# Binder variants against elongation factor P hydroxylase

The target was elongation factor P hydroxylase from Gammaproteobacteria.

Target sequence: MQHHCDDLVTLFDRCFAGDFNTRLRGGFAEPEYLPADVVSPSHRIHFTRDYFRSALHEVAHWCVAGAERRLLPDFGYWYAPDGRTAGQQQAFEQVEVKPQALEWLFCVAAGHRFDVSTDNLSGEATDPEPFRAKVRAQVLSYLEAGLKERPARFVEALLAFYRPGATLSADSFPESGRTPLPGADPESSELQTRPS

Starting minibinder sequence: MNEEEQEKYDYILEYLTKGIGLAKYFIENEDGLTPEIRQTLQELYAQMTEQRKELLKNPDPEKFPELKQEAKGQFTFAIHIIDELDN

Computed backbone of the complex, before any changes:
Amino acid sequence: MQHHCDDLVTLFDRCFAGDFNTRLRGGFAEPEYLPADVVSPSHRIHFTRDYFRSALHEVAHWCVAGAERRLLPDFGYWYAPDGRTAGQQQAFEQVEVKPQALEWLFCVAAGHRFDVSTDNLSGEATDPEPFRAKVRAQVLSYLEAGLKERPARFVEALLAFYRPGATLSADSFPESGRTPLPGADPESSELQTRPS
Amino acid sequence: MNEEEQEKYDYILEYLTKGIGLAKYFIENEDGLTPEIRQTLQELYAQMTEQRKELLKNPDPEKFPELKQEAKGQFTFAIHIIDELDN
């Protein structure tokens, strides 16, 4: 199955345009969430251009956001012109665990690759594995306890469209490396150089 | 200031003020903050407070593009805390 953002827009709006008056839209230079106002009568989740993972990332943040937060704009990032300190980076990572865990669940439900977002966390190179381990622990917690209404509905819609008959389990979220895509062949990356 | 500069001024002032209010609320009323989140909120509160004082006293339109981005980012971090403590 190819991954086109128009399908995500259709799935999202079907799930949430009525009950939550919220619509997913691509084609923007920067991601953001904008609550309804007198000019724009719907809440809008904006994702970057036609990037499939950007759309899922923004939906994940929306799913974490409670009713109070959804009355406020979310500009999608913390800008620090001189870079974040180590303590600020740790604080940022703590607030990103739940959204990225939901994003990982959405990616697997869609049969799409997922990696934790370390580029959005700081300008300094850091080992992403400690953060990934926290995100994975959160995924396992969600699988055990069950998802809340909005993320559960969207996972169900994604599974029904992309992976009919599939269910999610801990085996879908390995301790290291990326989530396997449907049809991915790990043997194709071994022992041989491929022509590009 | 021209109309575009006044709109940026009003926008920056609004989001600095909202960010200050949220940060102050969490610092004073929330016991469940981790040390990293608490320290970061204190740093952002101090920064937004100083930025707001300087904006009211000596607005400099040449600095508005950067200050607007900072106000938006500081506010965004503060609203993310709303749901860190609540799920």

None of these binders was made or tested, and every structure and binding effect described here was computed.

## Design 1: K72R and I82E

Both mutations were in the binder's helix 3. K72 rested against target F75, while I82 only grazed target L72. What the pair did to predicted binding was improve it over the starting design, and this variant became the baseline for further mutations.

R72 kept the contact with target F75 and formed salt bridges with target E30 and E32, while E82 settled against target R69. Both new side chains faced opposite charges, a plausible source of the gain, though neither could be credited alone.

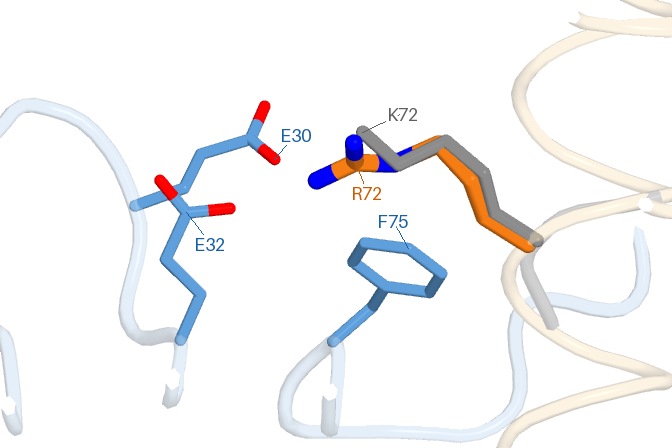
K72R beside target E30, E32 and F75, with the old side chain gray, the new one orange and target residues blue. The close-ups each come from a single predicted structure, whose polar contacts are dashed; some don't hold up in repeat predictions, and the text doesn't count them.

## Design 2: T40L

T40, in the binder's helix 2, touched target W78, Q88 and A91. When leucine took its place, predicted affinity fell, and the baseline was kept.

L40 touched the same residues, so the contacts did not explain the loss. The larger side chain may have fitted the space less comfortably.

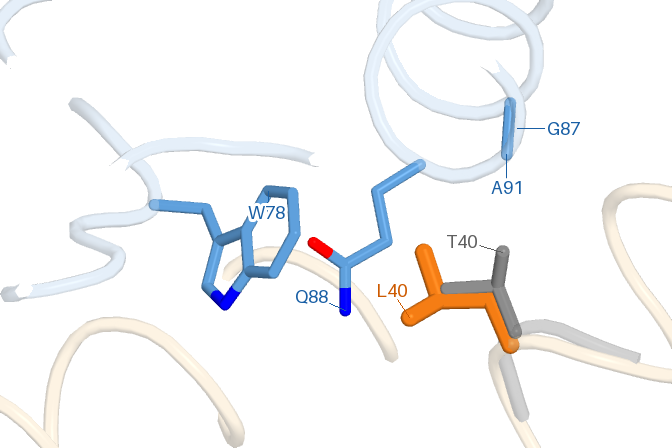
T40L with target W78, G87, Q88 and A91.

## Design 3: H80L

H80, in the binder's helix 3, hydrogen-bonded to target D74 and lay against both that residue and target V95. With H80L in place, modelled binding was far weaker than for the baseline, so histidine stayed.

L80 retained only target V95, and binder E82 lost touch with target R69. Leucine offers a carboxylate no hydrogen bond, so the mutation probably left target D74 without an important polar partner.

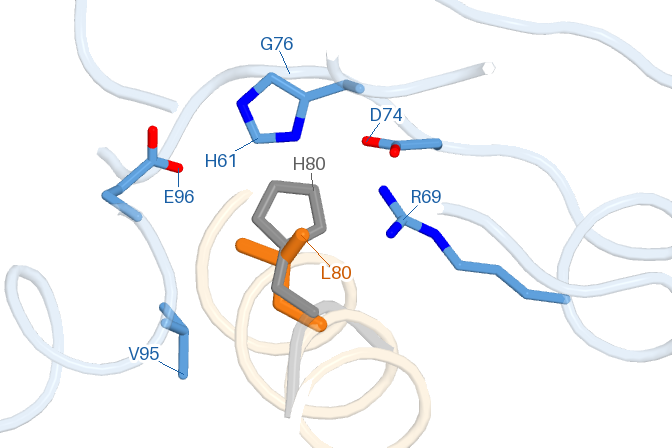
H80L among target H61, R69, D74, G76, V95 and E96.

## Design 4: I37V

This mutation removed one carbon from binder I37, a helix 2 residue that leaned on target A91. Predicted affinity declined, and the mutation was dropped.

V37 still reached target A91 and also met target Q94. Farther away, binder D83 lost target A65, and binder N87 lost its hydrogen bonds to target K98 and K148. The smaller side chain may have shifted how the whole binder sat.

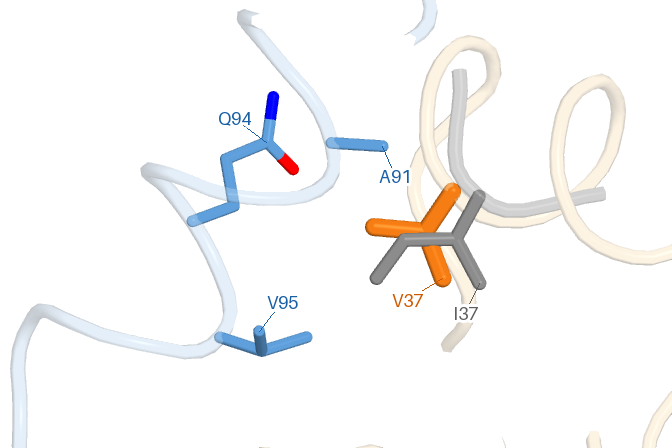
I37V with target A91, Q94 and V95.

## Design 5: E66D and I79F

In the binder's helix 3, E66 made only glancing contact with target P81, whereas I79 lay against target R69 and D74. The effect of the two mutations was to reduce predicted binding sharply, and neither was kept.

The variant could not be placed reliably on the target, leaving no new contacts to interpret. A phenyl ring might have crowded target R69 and D74, and aspartate favors helices less than glutamate does, but the two effects could not be separated.

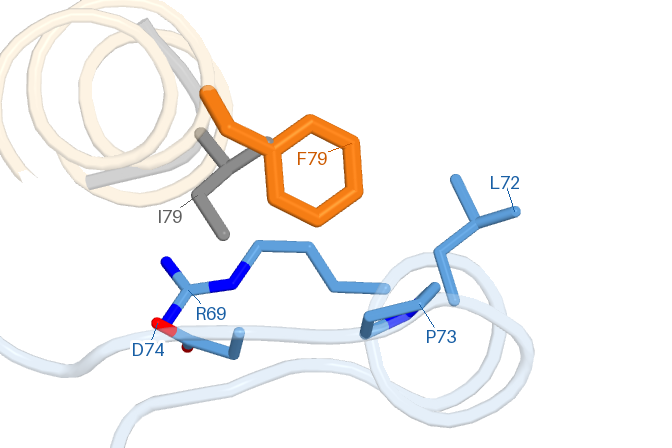
I79F with target R69, L72, P73 and D74.

## Design 6: Y11T and E43N

Binder Y11, in helix 1, brushed target F75, and binder E43, in helix 2, hydrogen-bonded to target Q88. When both mutations went in, computed affinity fell steeply, and the baseline stood.

No dependable arrangement of the complex emerged. Asparagine may have been too short to reach target Q88, or losing the tyrosine may have disturbed the binder's own fold. Either or both could have contributed.

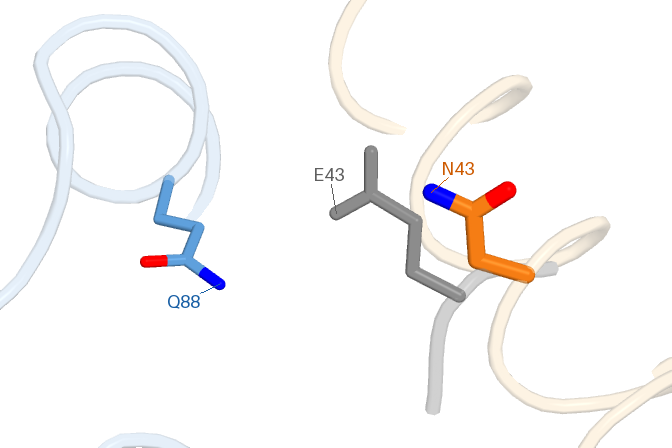
E43N beside target Q88.

## Design 7: G73M

G73, in the binder's helix 3, was just within reach of target Y77, W78 and Y79. With methionine there, predicted binding was weaker than for the baseline, so glycine remained.

M73 made contact with target Y77, but binder E70 lost target P81. Having no side chain may have let glycine bring the helix close to this aromatic target loop.

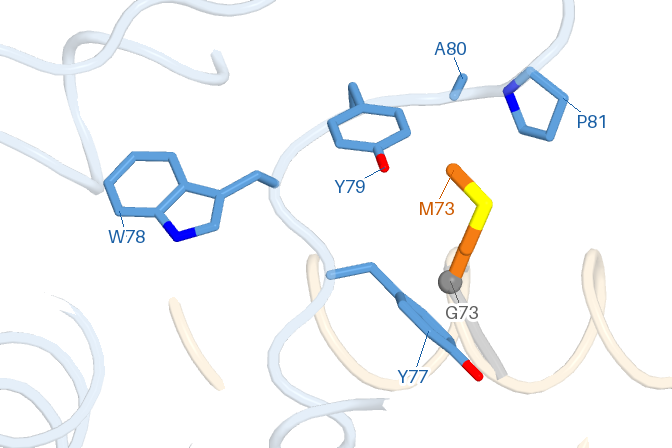
G73M alongside target Y77, W78, Y79, A80 and P81.

## Design 8: L44A

L44, in the binder's helix 2, sat against target W78. For the L44A variant, predicted affinity declined, and leucine was retained.

A44 had no consistent contact with the target. Binder E70 picked up target Y79, but that apparently did not make up for the lost hydrophobic cover on the tryptophan.

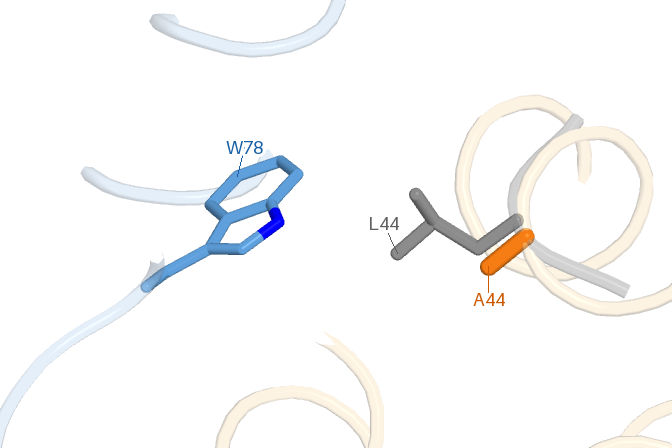
L44A beside target W78.

## Design 9: E84F

E84, near the end of the binder's helix 3, only skimmed target Q94, V95 and K98. What E84F did to predicted binding was improve it, and the mutation joined the baseline.

F84 lay against target Q94 and V95, and binder E70 gained contact with target Y79. The ring probably covered this partly nonpolar stretch of target helix better than a carboxylate could. The gain came even though binder N87 lost its hydrogen bonds to target K98 and K148 in this model.

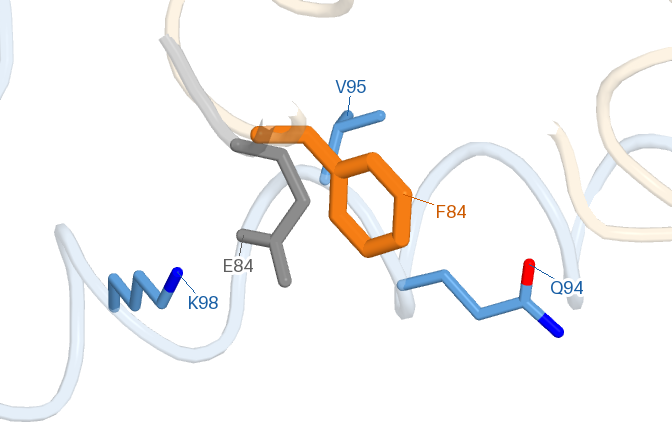
E84F with target Q94, V95 and K98.

## Design 10: R72K

This mutation restored lysine at binder position 72, where arginine touched target F75 and formed salt bridges with target E30 and E32. When lysine went back in, predicted affinity held, and the baseline kept R72.

K72 preserved the bridge to target E30 and the contact with target F75, but not the bridge to target E32. Either long, positive side chain seemed adequate here, which cautioned against crediting design 1 to arginine alone.

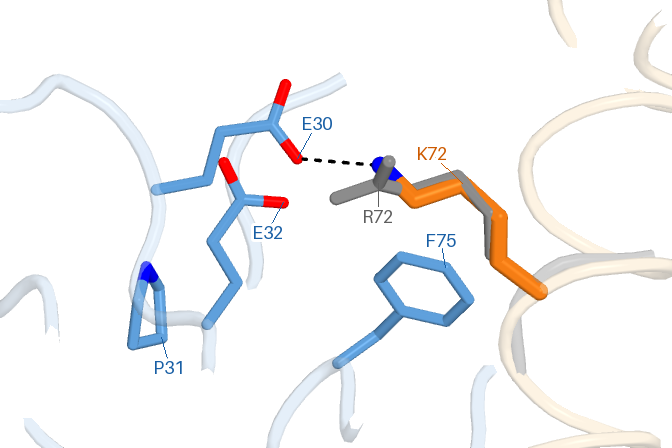
R72K with target E30, P31, E32 and F75.

## Design 11: F77Q

F77, in the binder's helix 3, made nonpolar contacts with target W78, A91 and V95. With F77Q in place, modelled binding was stronger than for the baseline, and the mutation was carried forward.

Q77 stayed against target W78 and hydrogen-bonded to the backbone of target Y79. Binder Q69 now touched target Y77 and bonded to it through its own backbone, and binder H80 gained a hydrogen bond to target W78. Binder T40, meanwhile, lost target W78, Q88 and A91.

Even an aromatic loop exposes polar groups, and satisfying them probably outweighed the lost packing.

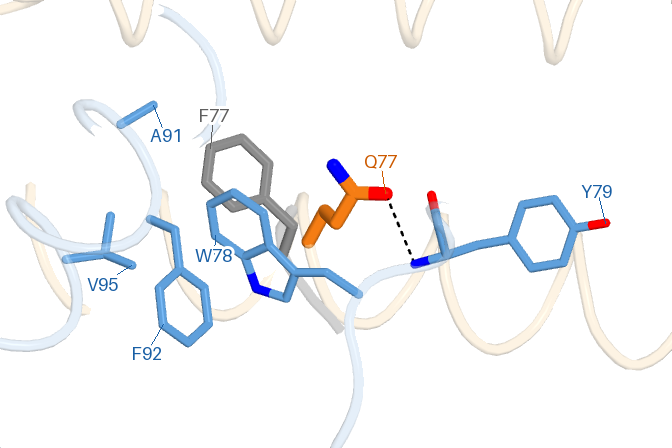
F77Q among target W78, Y79, A91, F92 and V95.

## Design 12: Q77N

Binder Q77, which touched target W78 and bonded to the backbone of target Y79, was shortened by one methylene. For this variant, predicted affinity declined, so glutamine stayed.

N77 kept both interactions and also pressed against target Y79. Among other shifts, however, binder Q69 lost its hold on target Y77. The shorter amide may have maintained its hydrogen bond at the expense of the fit nearby.

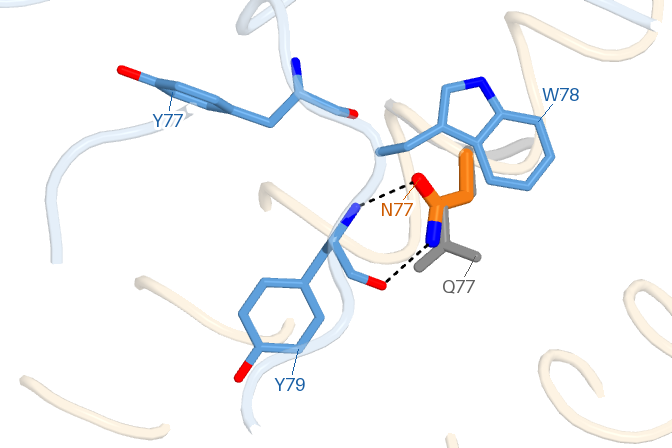
Q77N with target Y77, W78 and Y79.

## Design 13: T34S and I79W

Binder T34, in the loop before helix 2, touched and hydrogen-bonded to target Q94, while binder I79 rested on target R69 and D74. Together the mutations reduced predicted binding, and both were dropped.

S34 kept the hydrogen bond but lost the packing. W79 met target R69 and L72, and its backbone bonded to that arginine. Binder E82 gained a salt bridge with target R69, but binder F75 lost target F75, and binder T76 lost target G76 and Y77. The bulky indole might have displaced the helix, although T34S could also have contributed.

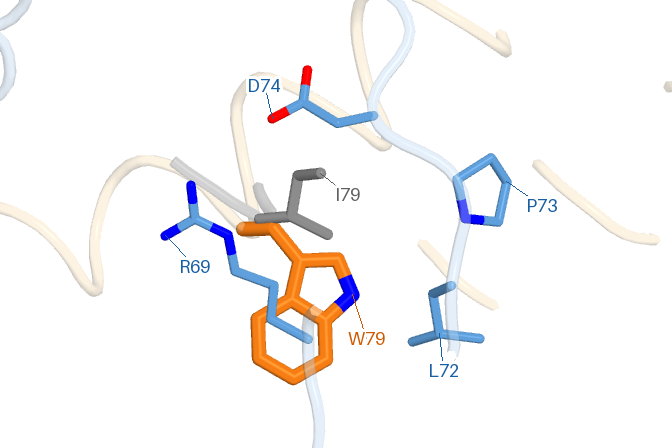
I79W with target R69, L72, P73 and D74.

## Design 14: Q74I

Q74, in the binder's helix 3, had only marginal contact with target Y79. When isoleucine replaced it, computed affinity held, and the baseline was unchanged.

I74 was just as peripheral. Binder D83 gained target V64, and binder N87 lost a hydrogen bond to target K148. Position 74 probably contributed little with either side chain.

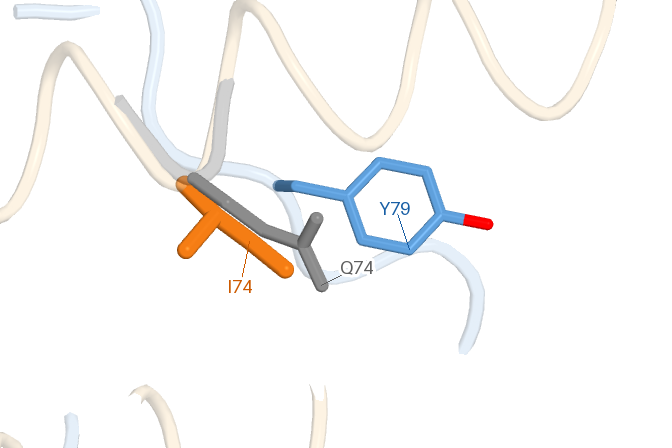
Q74I beside target Y79.

## Design 15: F75E and N87G

Binder F75, in helix 3, nestled against target L72, P73 and F75. The binder's last residue, N87, hydrogen-bonded with target V64, K98 and K148. With both mutations in place, predicted binding was far weaker than for the baseline, and neither was kept.

The variant's position on the target was too uncertain to assign contacts. Putting a charge against a hydrophobic patch was a likely cost, but the loss of the asparagine side chain was not examined separately.

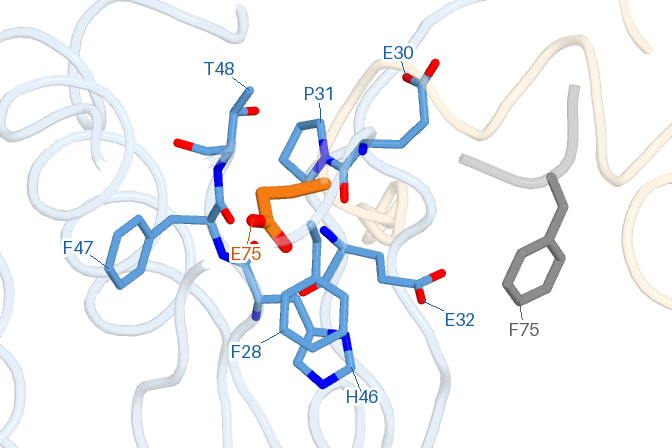
F75E, with the variant laid onto the earlier design's pose, shown with target F28, E30, P31, E32, H46, F47 and T48.

## Design 16: E70D

E70, in the binder's helix 3, lay along target Y79. For the E70D variant, predicted affinity declined severely, and glutamate was retained.

No trustworthy bound structure was obtained, so contacts could not explain the size of the loss. Since the charge was unchanged, aspartate's shorter reach or lower helix propensity may have been responsible.

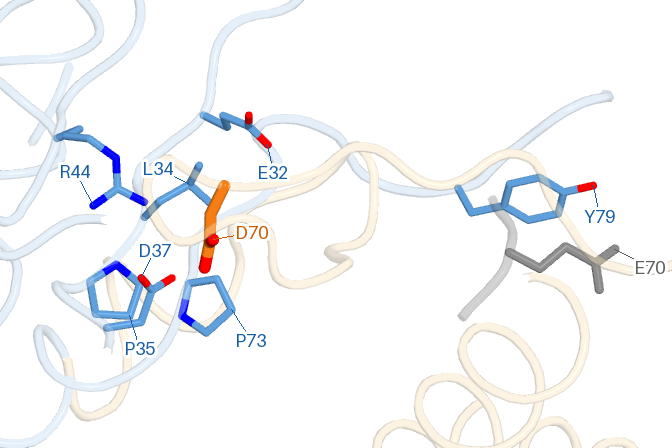
E70D, with the variant superimposed on the earlier design's pose, shown with target E32, L34, P35, D37, R44, P73 and Y79.

## Design 17: T34H

Histidine replaced T34, the binder loop residue that touched and hydrogen-bonded to target Q94. What this did to predicted binding was essentially nothing, and the baseline kept threonine.

H34 reproduced both interactions, while binder R72 gained target Y77 and binder D83 gained target V64. The loop position seemed to accept a differently shaped polar residue that did the same job.

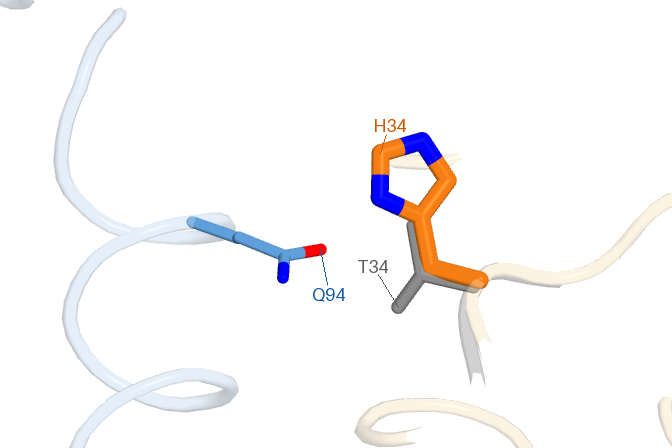
T34H beside target Q94.

## Design 18: Q69S and E82D

In the binder's helix 3, Q69 touched target Y77 and bonded to it through its own backbone, while E82 leaned on target R69. When both were shortened, predicted affinity held, and the baseline stayed as it was.

S69 kept the backbone bond and traded packing for a side-chain hydrogen bond to target Y77. D82 scarcely reached target R69, while binder H80 gained target H61 and binder D83 gained target V64. The mutations may each have been neutral, or their effects may have cancelled.

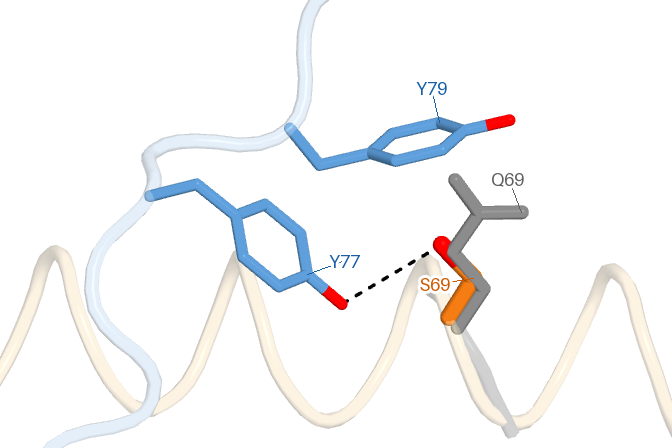
Q69S with target Y77 and Y79.

## The combination of K72R, F77Q, I82E and E84F

Design 11 was the best overall. Its predicted binding was far better than that of the starting design, and its interface was modelled with confidence.

Final sequence: MNEEEQEKYDYILEYLTKGIGLAKYFIENEDGLTPEIRQTLQELYAQMTEQRKELLKNPDPEKFPELKQEARGQFTQAIHIEDFLDN

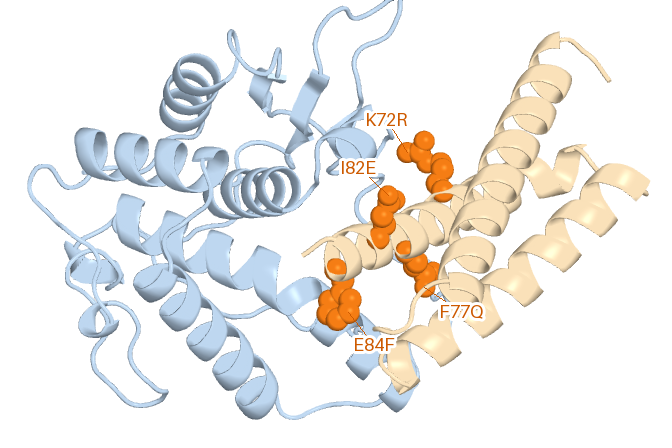
The whole final complex, with the target pale blue, the binder pale orange and side chains that differ from the start as orange spheres.

## What this target wants from a binder

The predictions favored an interface carried mainly by binder helix 3, lying along the target loop from L72 to Y79. At its center they favored hydrogen-bonding side chains: binder H80 for target D74 and W78, and binder Q77 for the backbone of target Y79. Leucine at 80 fared far worse, and glutamine at 77 outperformed both phenylalanine and asparagine.

Around that center, the favored binder residues were hydrophobic: F84 against target Q94 and V95, I37 against target A91 and, at least in an earlier baseline, L44 against target W78. Binder F75 and I79 also appeared worth keeping, though that evidence came only from paired mutations. The best model matched charges as well, with binder E82 and D83 beside target R69, and binder R72, for which lysine also served, near target E30 and E32.

The predictions argued against enlarging binder G73 to methionine or T40 to leucine, and against shortening I37, L44, Q77 and especially E70. Less certainly, they disfavored an aromatic residue at binder position 79 and a negative charge at 75. They left more freedom at binder positions 34 and 74, and at 69 and 82 when changed together.